# Fitting a minibinder to 3-dehydroquinate dehydratase

A methionine sits at the heart of this site on 3-dehydroquinate dehydratase from Gammaproteobacteria. Its flexible, oily side chain extends from a helix studded with arginines, next to a strand whose backbone is available for pairing.

The target sequence: MSLLILQGPGIPPEGLPPVLPSRCAGHGIGRVSCGDVEAMAAALRAVPASDAALVLIEPGELQVPRSAIPSLRRTFDALPVPYIELHADGGAELEAWLHPQHGPMAVVVTPHDRARGYAMSLGIAARRLASIEDAEGADRSCPS

The starting binder, 64 residues long: RYITLKLPKDEENGDPLRAILKDRGDRLELVALLDSDGNVIPDNPDAFSPEQREILEAALEVFR

Predicted starting complex, target first:
């Protein structure tokens, strides 16, 4: 299983990414840049066919046209794993616009401190992934 | 620096809580709890759901 990070637009091309570990709770980290709502929705729709067990979303300056709201809400409602929203620049929370039935497990807002935002989000994700791994271990490999 | 953590809805409150945390460099410290209207909520351990508490504790354990 893995953690999938989706990053929206608005990061300057010269901006340095935060220092991310190569793993989260011993699991791989995937990273996808999404230039618009359609790219983000496509990445979310690909999650069920992947090994991602948790998604971390940093929308950045993502613009959500009014016409895309119903489709994006359906995409979030179909997501079979929990997700975390991260906002480093005080943008509007997606949950407040979409009101999805499958809401985020946490929304982390760290104005002007993306590195701290990622550290917090990864800490939350690591504990959730460890909890999922324990449940799978009890199911699959541990005779008791 | 101040950080906001929005916790998931709890079945009794119906609204998500917001935790205001202060970054002290080597730890995060809980400074206040807010309801959806921005009102300060008393720090009452019985008011948290187990899921809300788990997420808050995970965030507070983060260092650097």
């Amino acid at each position: 299983m893995s953690l999938l990070i989706l990053q929206g637009p608005g990061i300057p091309p010269e901006g340095l990414p935060p220092v991310l570990p190569s793993r989260c709770a011993g699991h791989g980290i995937g990273r996808v840049s999404c230039g618009d709502v359609e790219a983000m929705a496509a990445a979310l729709r690909a999650v069920p066919a992947s090994d991602a067990a948790l998604v971390l979303i940093e929308p950045g300056e993502l613009q959500v046209p009014r016409s895309a709201i119903p489709s994006l809400r359906r995409t979030f409602d179909a997501l079979p794993v929990p997700y975390i929203e991260l906002h480093a620049d005080g943008g509007a929370e997606l949950e407040a616009w979409l009101h999805p039935q499958h809401g985020p497990m946490a929304v982390v807002v760290t104005p002007h401190d993306r590195a701290r935002g990622y550290a917090m989000s990864l800490g939350i994700a690591a504990r959730r992934l460890a909890s999922i791994e324990d449940a799978e271990g009890a199911d699959r490999s541990c005779p008791s | 620096r101040y950080i906001t953590l929005k916790l998931p809805k709890d079945e009794e409150n119906g609204d998500p809580l917001r935790a205001i945390l202060k970054d002290r460099g080597d730890r995060l410290e809980l400074v206040a709890l807010l309801d959806s209207d921005g009102n300060v909520i008393p720090d009452n351990p019985d008011a948290f759901s187990p899921e809300q508490r788990e997420i808050l504790e995970a965030a507070l354990e983060v260092f650097r």

That methionine, the target's M120, initially touched binder residues I3 and L28. The binder's first strand paired with target V107 and V109, while its helix lay against target I124 and R127.

All structures and binding effects described here were computed, and none was measured. A script chose the mutations, and each candidate was built on the current lead, the best design so far, and compared with it.

## The binder's helix and paired strand

The first candidate carried E61K, reversing the charge of a helix residue that formed a salt bridge with target R127. The mutation was predicted to be harmless, and the starting design remained the current lead. K61 put a positive charge near the arginine, so the original bridge probably contributed little.

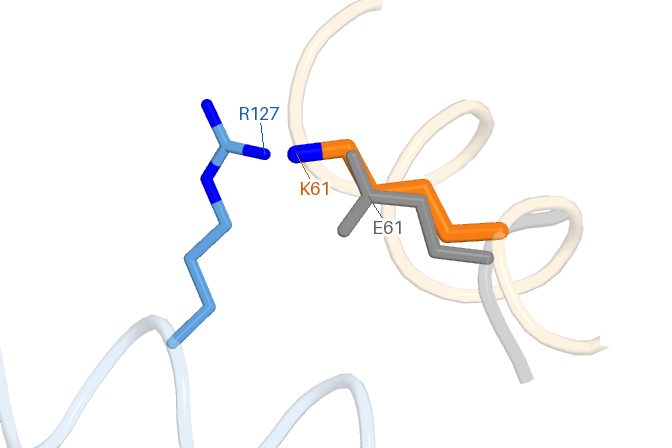
E61K beside target R127, with the old side chain in gray, the new one in orange and the target in blue. These views use one predicted model apiece and draw its polar contacts as dashes; some don't hold up in repeat predictions, and the text doesn't count them.

L21E/E57F changed a second-strand leucine that grazed target M120 and a helix glutamate that grazed target R127. The predicted effect was negative. The binder could not be placed reliably, leaving no contacts to interpret. A charge near the oily methionine may have been costly, but either mutation could have been responsible.

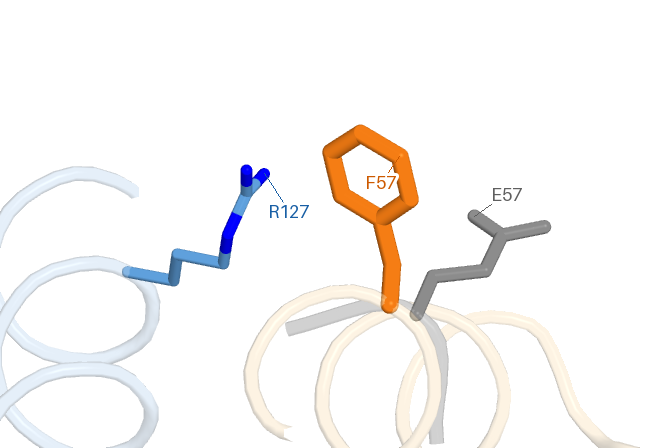
E57F with target R127.

In T4F/K6Y/R64Y, two mutations fell on the paired strand. T4 had bonded to the backbone of target V109, and K6 to that of target V107 while forming salt bridges with target E93 and E95. The terminal R64 only brushed target R116. Predicted binding was about unchanged, and the candidate was set aside. The salt bridges vanished, but the backbone bonds survived, F4 reached target P111, and binder L5 met target V108. Added packing may have offset the lost charge pairing.

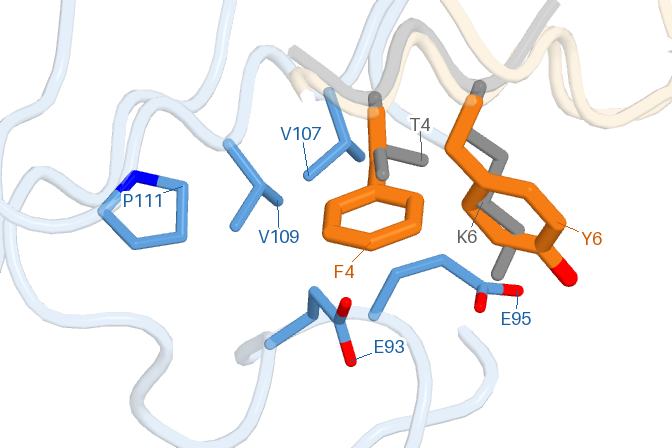
K6Y and T4F with target E93, E95, V107, V109 and P111.

T4L/K6M/F63Y altered the same strand positions, plus a tail phenylalanine that lightly touched target R116. This candidate was predicted to bind more weakly. No dependable pose emerged. Losing the lysine's salt bridges seems an incomplete explanation, since the previous candidate had lost them too.

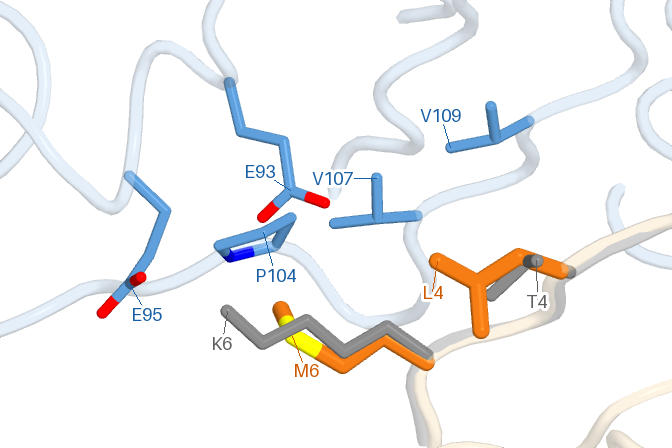
K6M and T4L with target E93, E95, P104, V107 and V109.

## The loops beyond the strand and helix

V62W enlarged a residue just past the binder's helix that rested on target A119. The predicted effect was neutral, so the current lead stayed. The tryptophan lay against target G123 instead, and target M120 traded its contact with binder L28 for one with binder A59. The bulk apparently rearranged the packing without improving it.

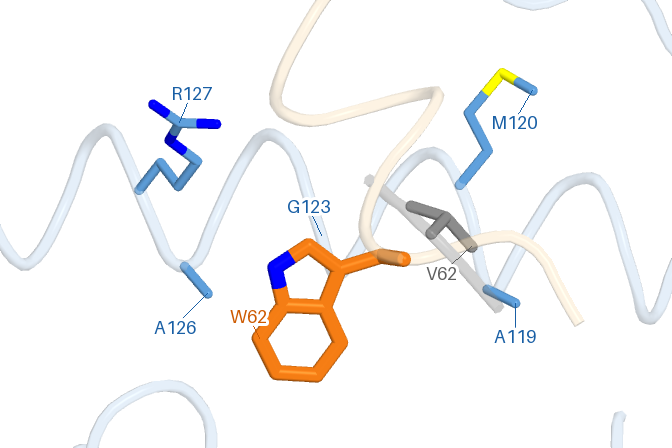
V62W with target A119, M120, G123, A126 and R127.

P8F/V62G removed that valine's side chain and replaced a loop proline that touched target M105. The pair was predicted to boost binding and became the current lead. F8 spread across target E95, P104, M105, A106 and V107 and made a backbone hydrogen bond with M105, while G62 hardly touched the target. Binder L5 and A59 also gained packing. The ring's broad footprint is a plausible cause, though neither mutation was tested alone.

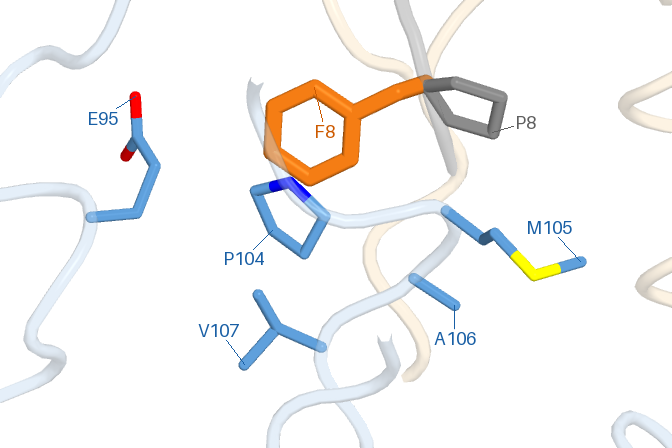
P8F with target E95, P104, M105, A106 and V107.

## The charged rim and the binder's tail

R18T/E51R changed a second-strand arginine with no lasting target contact and a helix glutamate that formed a salt bridge with target R128. The candidate was superior by the score, and both mutations were kept. T18 made no steady contact, and R51 now faced a like charge in R128, so the contacts do not explain the gain.

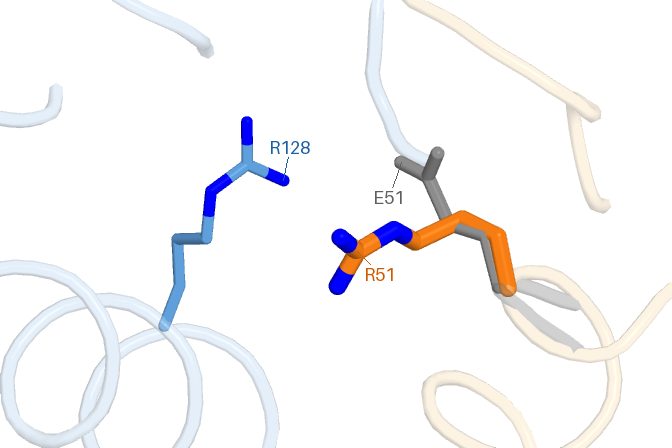
E51R beside target R128.

Next came I3Y/L21F. In the current lead, I3 nestled against target T110 and M120, and L21 skimmed that methionine. Predicted binding stayed about level, and neither mutation was retained. Y3 gave up M120 and hydrogen-bonded to target D113, while binder R1 engaged target H112 and D113. F21 had no steady contact, and binder T4 lost its packing on target V109. New polar bonds may have balanced lost hydrophobic contact.

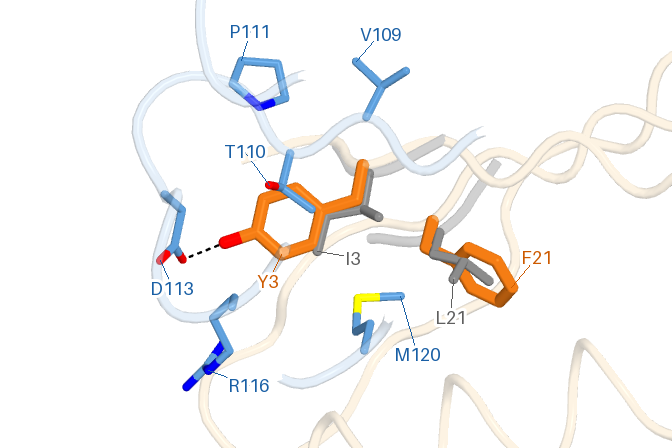
I3Y and L21F with target V109, T110, P111, D113, R116 and M120.

R1G/V40E/F63Y combined two loop positions that lacked steady contacts with the tail phenylalanine, which by then lay on target R116 and M120. The predicted effect was positive, making this the current lead. Y63 occupied a different patch, among target P21, C24, L122 and A126. It hydrogen-bonded to the backbone of target R23, and its own backbone bonded to that of target A119. Binder I3 and L28 packed against R116.

Tyrosine's hydroxyl can anchor a ring at the polar edge of an oily pocket, which may explain the gain. However, F63Y was not isolated, and it had also appeared in the unsuccessful T4L/K6M/F63Y, so any benefit may depend on the surrounding sequence.

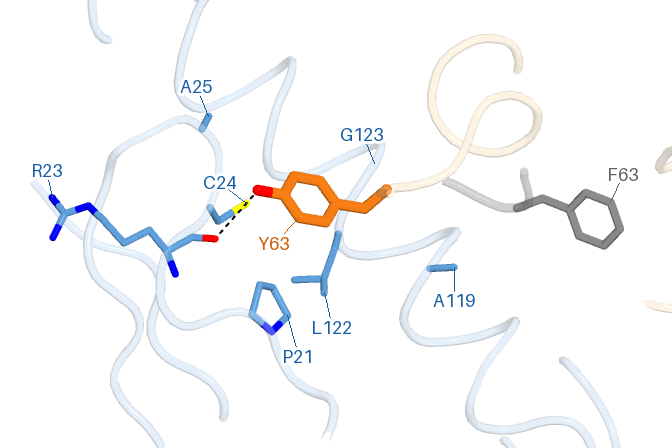
F63Y, with the old binder laid onto the new pose, among target P21, R23, C24, A25, A119, L122 and G123.

## The helix's hydrophobic face and the outer loops

I55T/A59F changed two helix residues that touched target I124, with I55 also meeting target M105 and A59 meeting target M120. The pair was predicted to diminish binding. T55 no longer reached M105, F59 added target V108, and binder Y63 slipped away from target P21. A smaller, polar residue at 55 could have left a gap, while a ring at 59 could have displaced its neighbours.

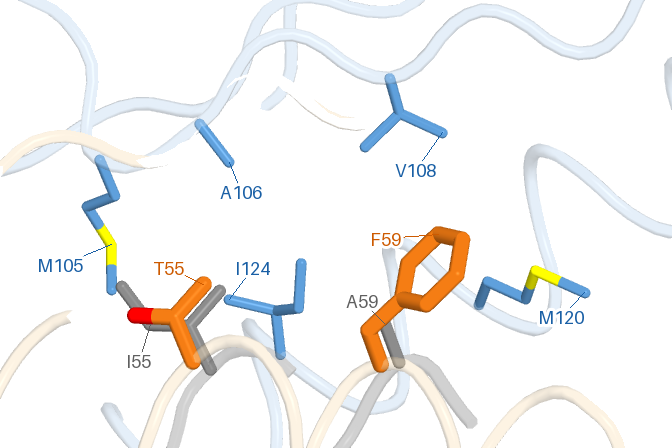
A59F and I55T with target M105, A106, V108, M120 and I124.

P45E/I55T/G62A changed that isoleucine again, along with a loop proline without steady contacts and the glycine that skirted target A119, M120 and G123. It was inferior by the score. E45 and A62 gained no contacts, while T55 again lost target M105 and binder Y63 lost target P21. Suspicion fell on the shared threonine.

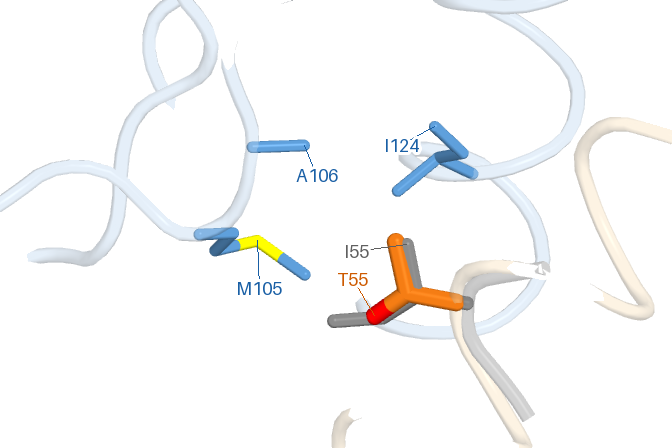
I55T with target M105, A106 and I124.

D37N removed the charge from a loop residue with no regular target partner. It was predicted to be harmless but was not carried forward. The asparagine found no partner either, consistent with a position that mattered little to the interface.

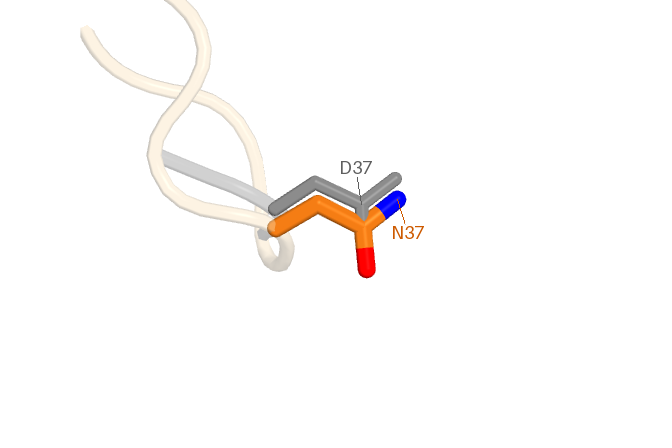
D37N, with no target residue close enough to draw.

D15I put a hydrophobic side chain in place of another loop aspartate that lacked steady target contact. This candidate was predicted to bind more tightly and became the current lead. I15 also stayed clear of the target. Elsewhere, binder K6 gained packing on target E93, binder F8 lost its contacts with target M105, and binder E11 lost a salt bridge with target R128. These shifts offer no clear explanation, though an effect on loop shape is possible.

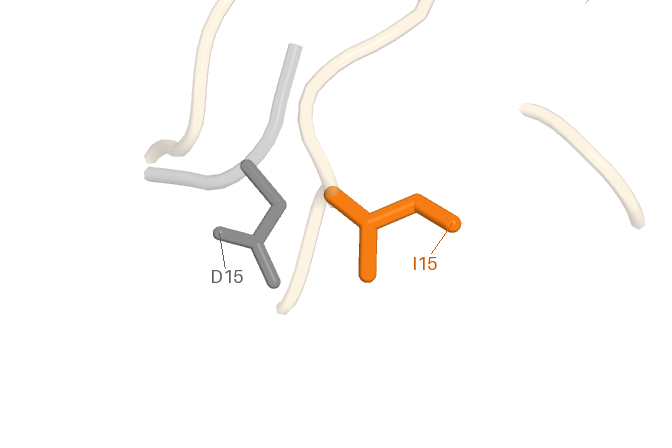
D15I, with no target residue within drawing range.

I55T/A59F was then tried on this new background, where I55 still touched target M105 and I124, and A59 touched target M120 and I124. The predicted effect was again negative. T55 lost M105, F59 reached target V108, and binder Y63 left target P21 while picking up target R116. The same packing disturbance seemed to recur.

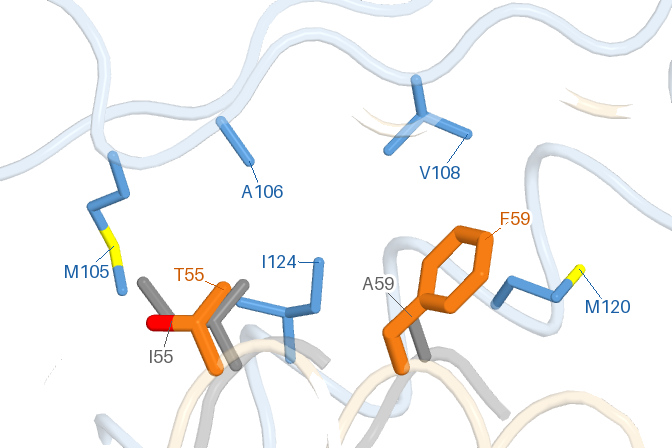
A59F and I55T among target M105, A106, V108, M120 and I124.

I55T alone changed only the isoleucine spanning target M105 and I124. It was predicted to be harmful. Threonine kept I124 but lost M105, and although binder F8 regained its contacts with that methionine, binder Y63 lost packing on target A119. This isolated result suggests that the patch needs isoleucine's greater reach and nonpolar surface.

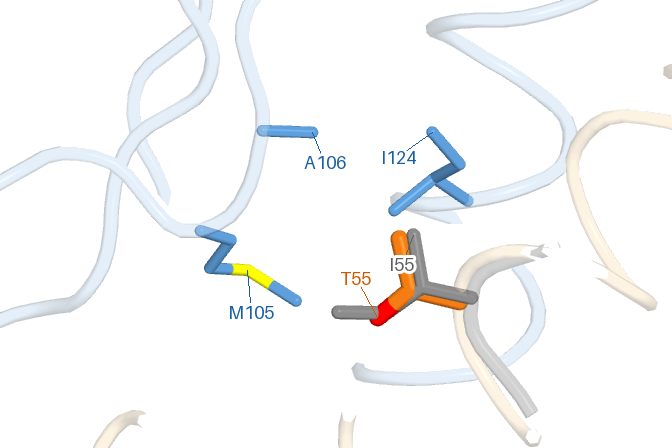
I55T beside target M105, A106 and I124.

D26E/I41L made conservative swaps at two loop positions, neither in sustained contact with the target. The candidate was predicted to bind more weakly. The new side chains made no steady contacts, and binder G25 gained a backbone hydrogen bond to target R116, leaving the decline unexplained.

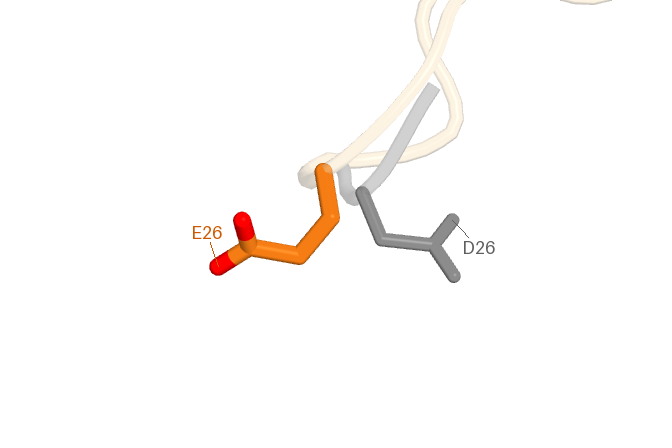
D26E, with no target residue near enough to show.

A47Y/A59F enlarged two alanines, one in a loop without steady contacts and the other against target M120 and I124. The pair was predicted to diminish binding. Y47 found no partner. F59 again reached target V108, but binder I3 and L28 lost target R116, and L28 also lost M120. Crowding would fit every candidate containing A59F, although that mutation was never tested alone.

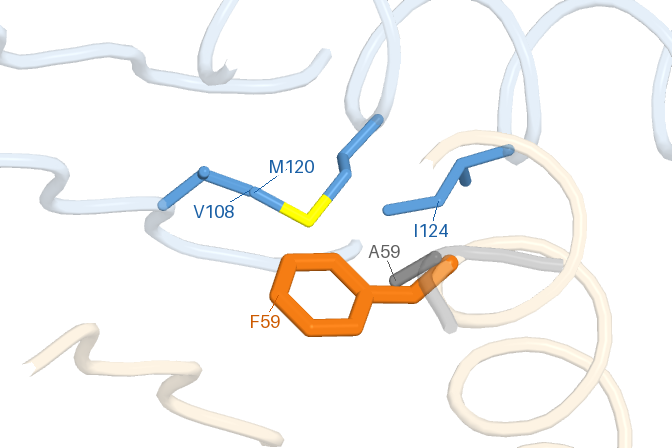
A59F with target V108, M120 and I124.

## The whole interface

The best design overall was the D15I candidate, which carried R1G/P8F/D15I/R18T/V40E/E51R/V62G/F63Y. It was predicted to bind far more tightly than the starting binder, and its interface was modelled with confidence.

Its sequence: GYITLKLFKDEENGIPLTAILKDRGDRLELVALLDSDGNEIPDNPDAFSPRQREILEAALEGYR

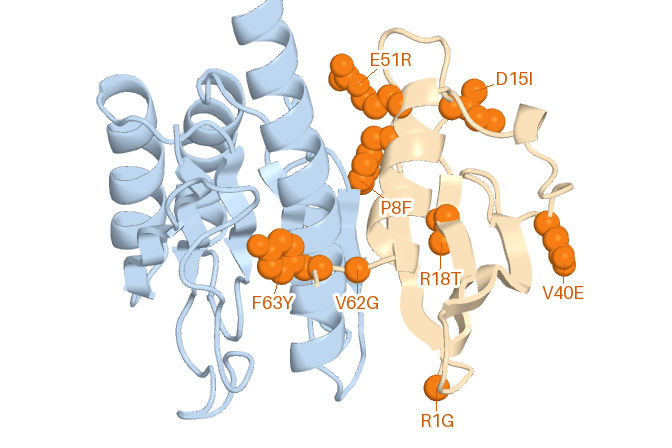
The final complex, with the target in pale blue, the binder in pale orange and side chains that differ from the start as orange spheres.

The predictions favor a binder that pairs its backbone at positions 4 and 6 with target V109 and V107, then covers the neighbouring hydrophobic surface. Binder I3, L28 and A59 surrounded target M120, while I55 spanned target M105 and I124. They also favor an aromatic ring at each side of the site: phenylalanine at 8 against the target's strand, and tyrosine at 63 near target P21 and L122, though both arrived alongside other mutations.

Individual salt bridges at binder positions 51 and 61 appeared dispensable, whereas loops outside the interface sometimes mattered, as with isoleucine at 15. The changes to avoid, according to the predictions, are a small polar residue such as threonine at 55 and, less certainly, a bulky ring at 59.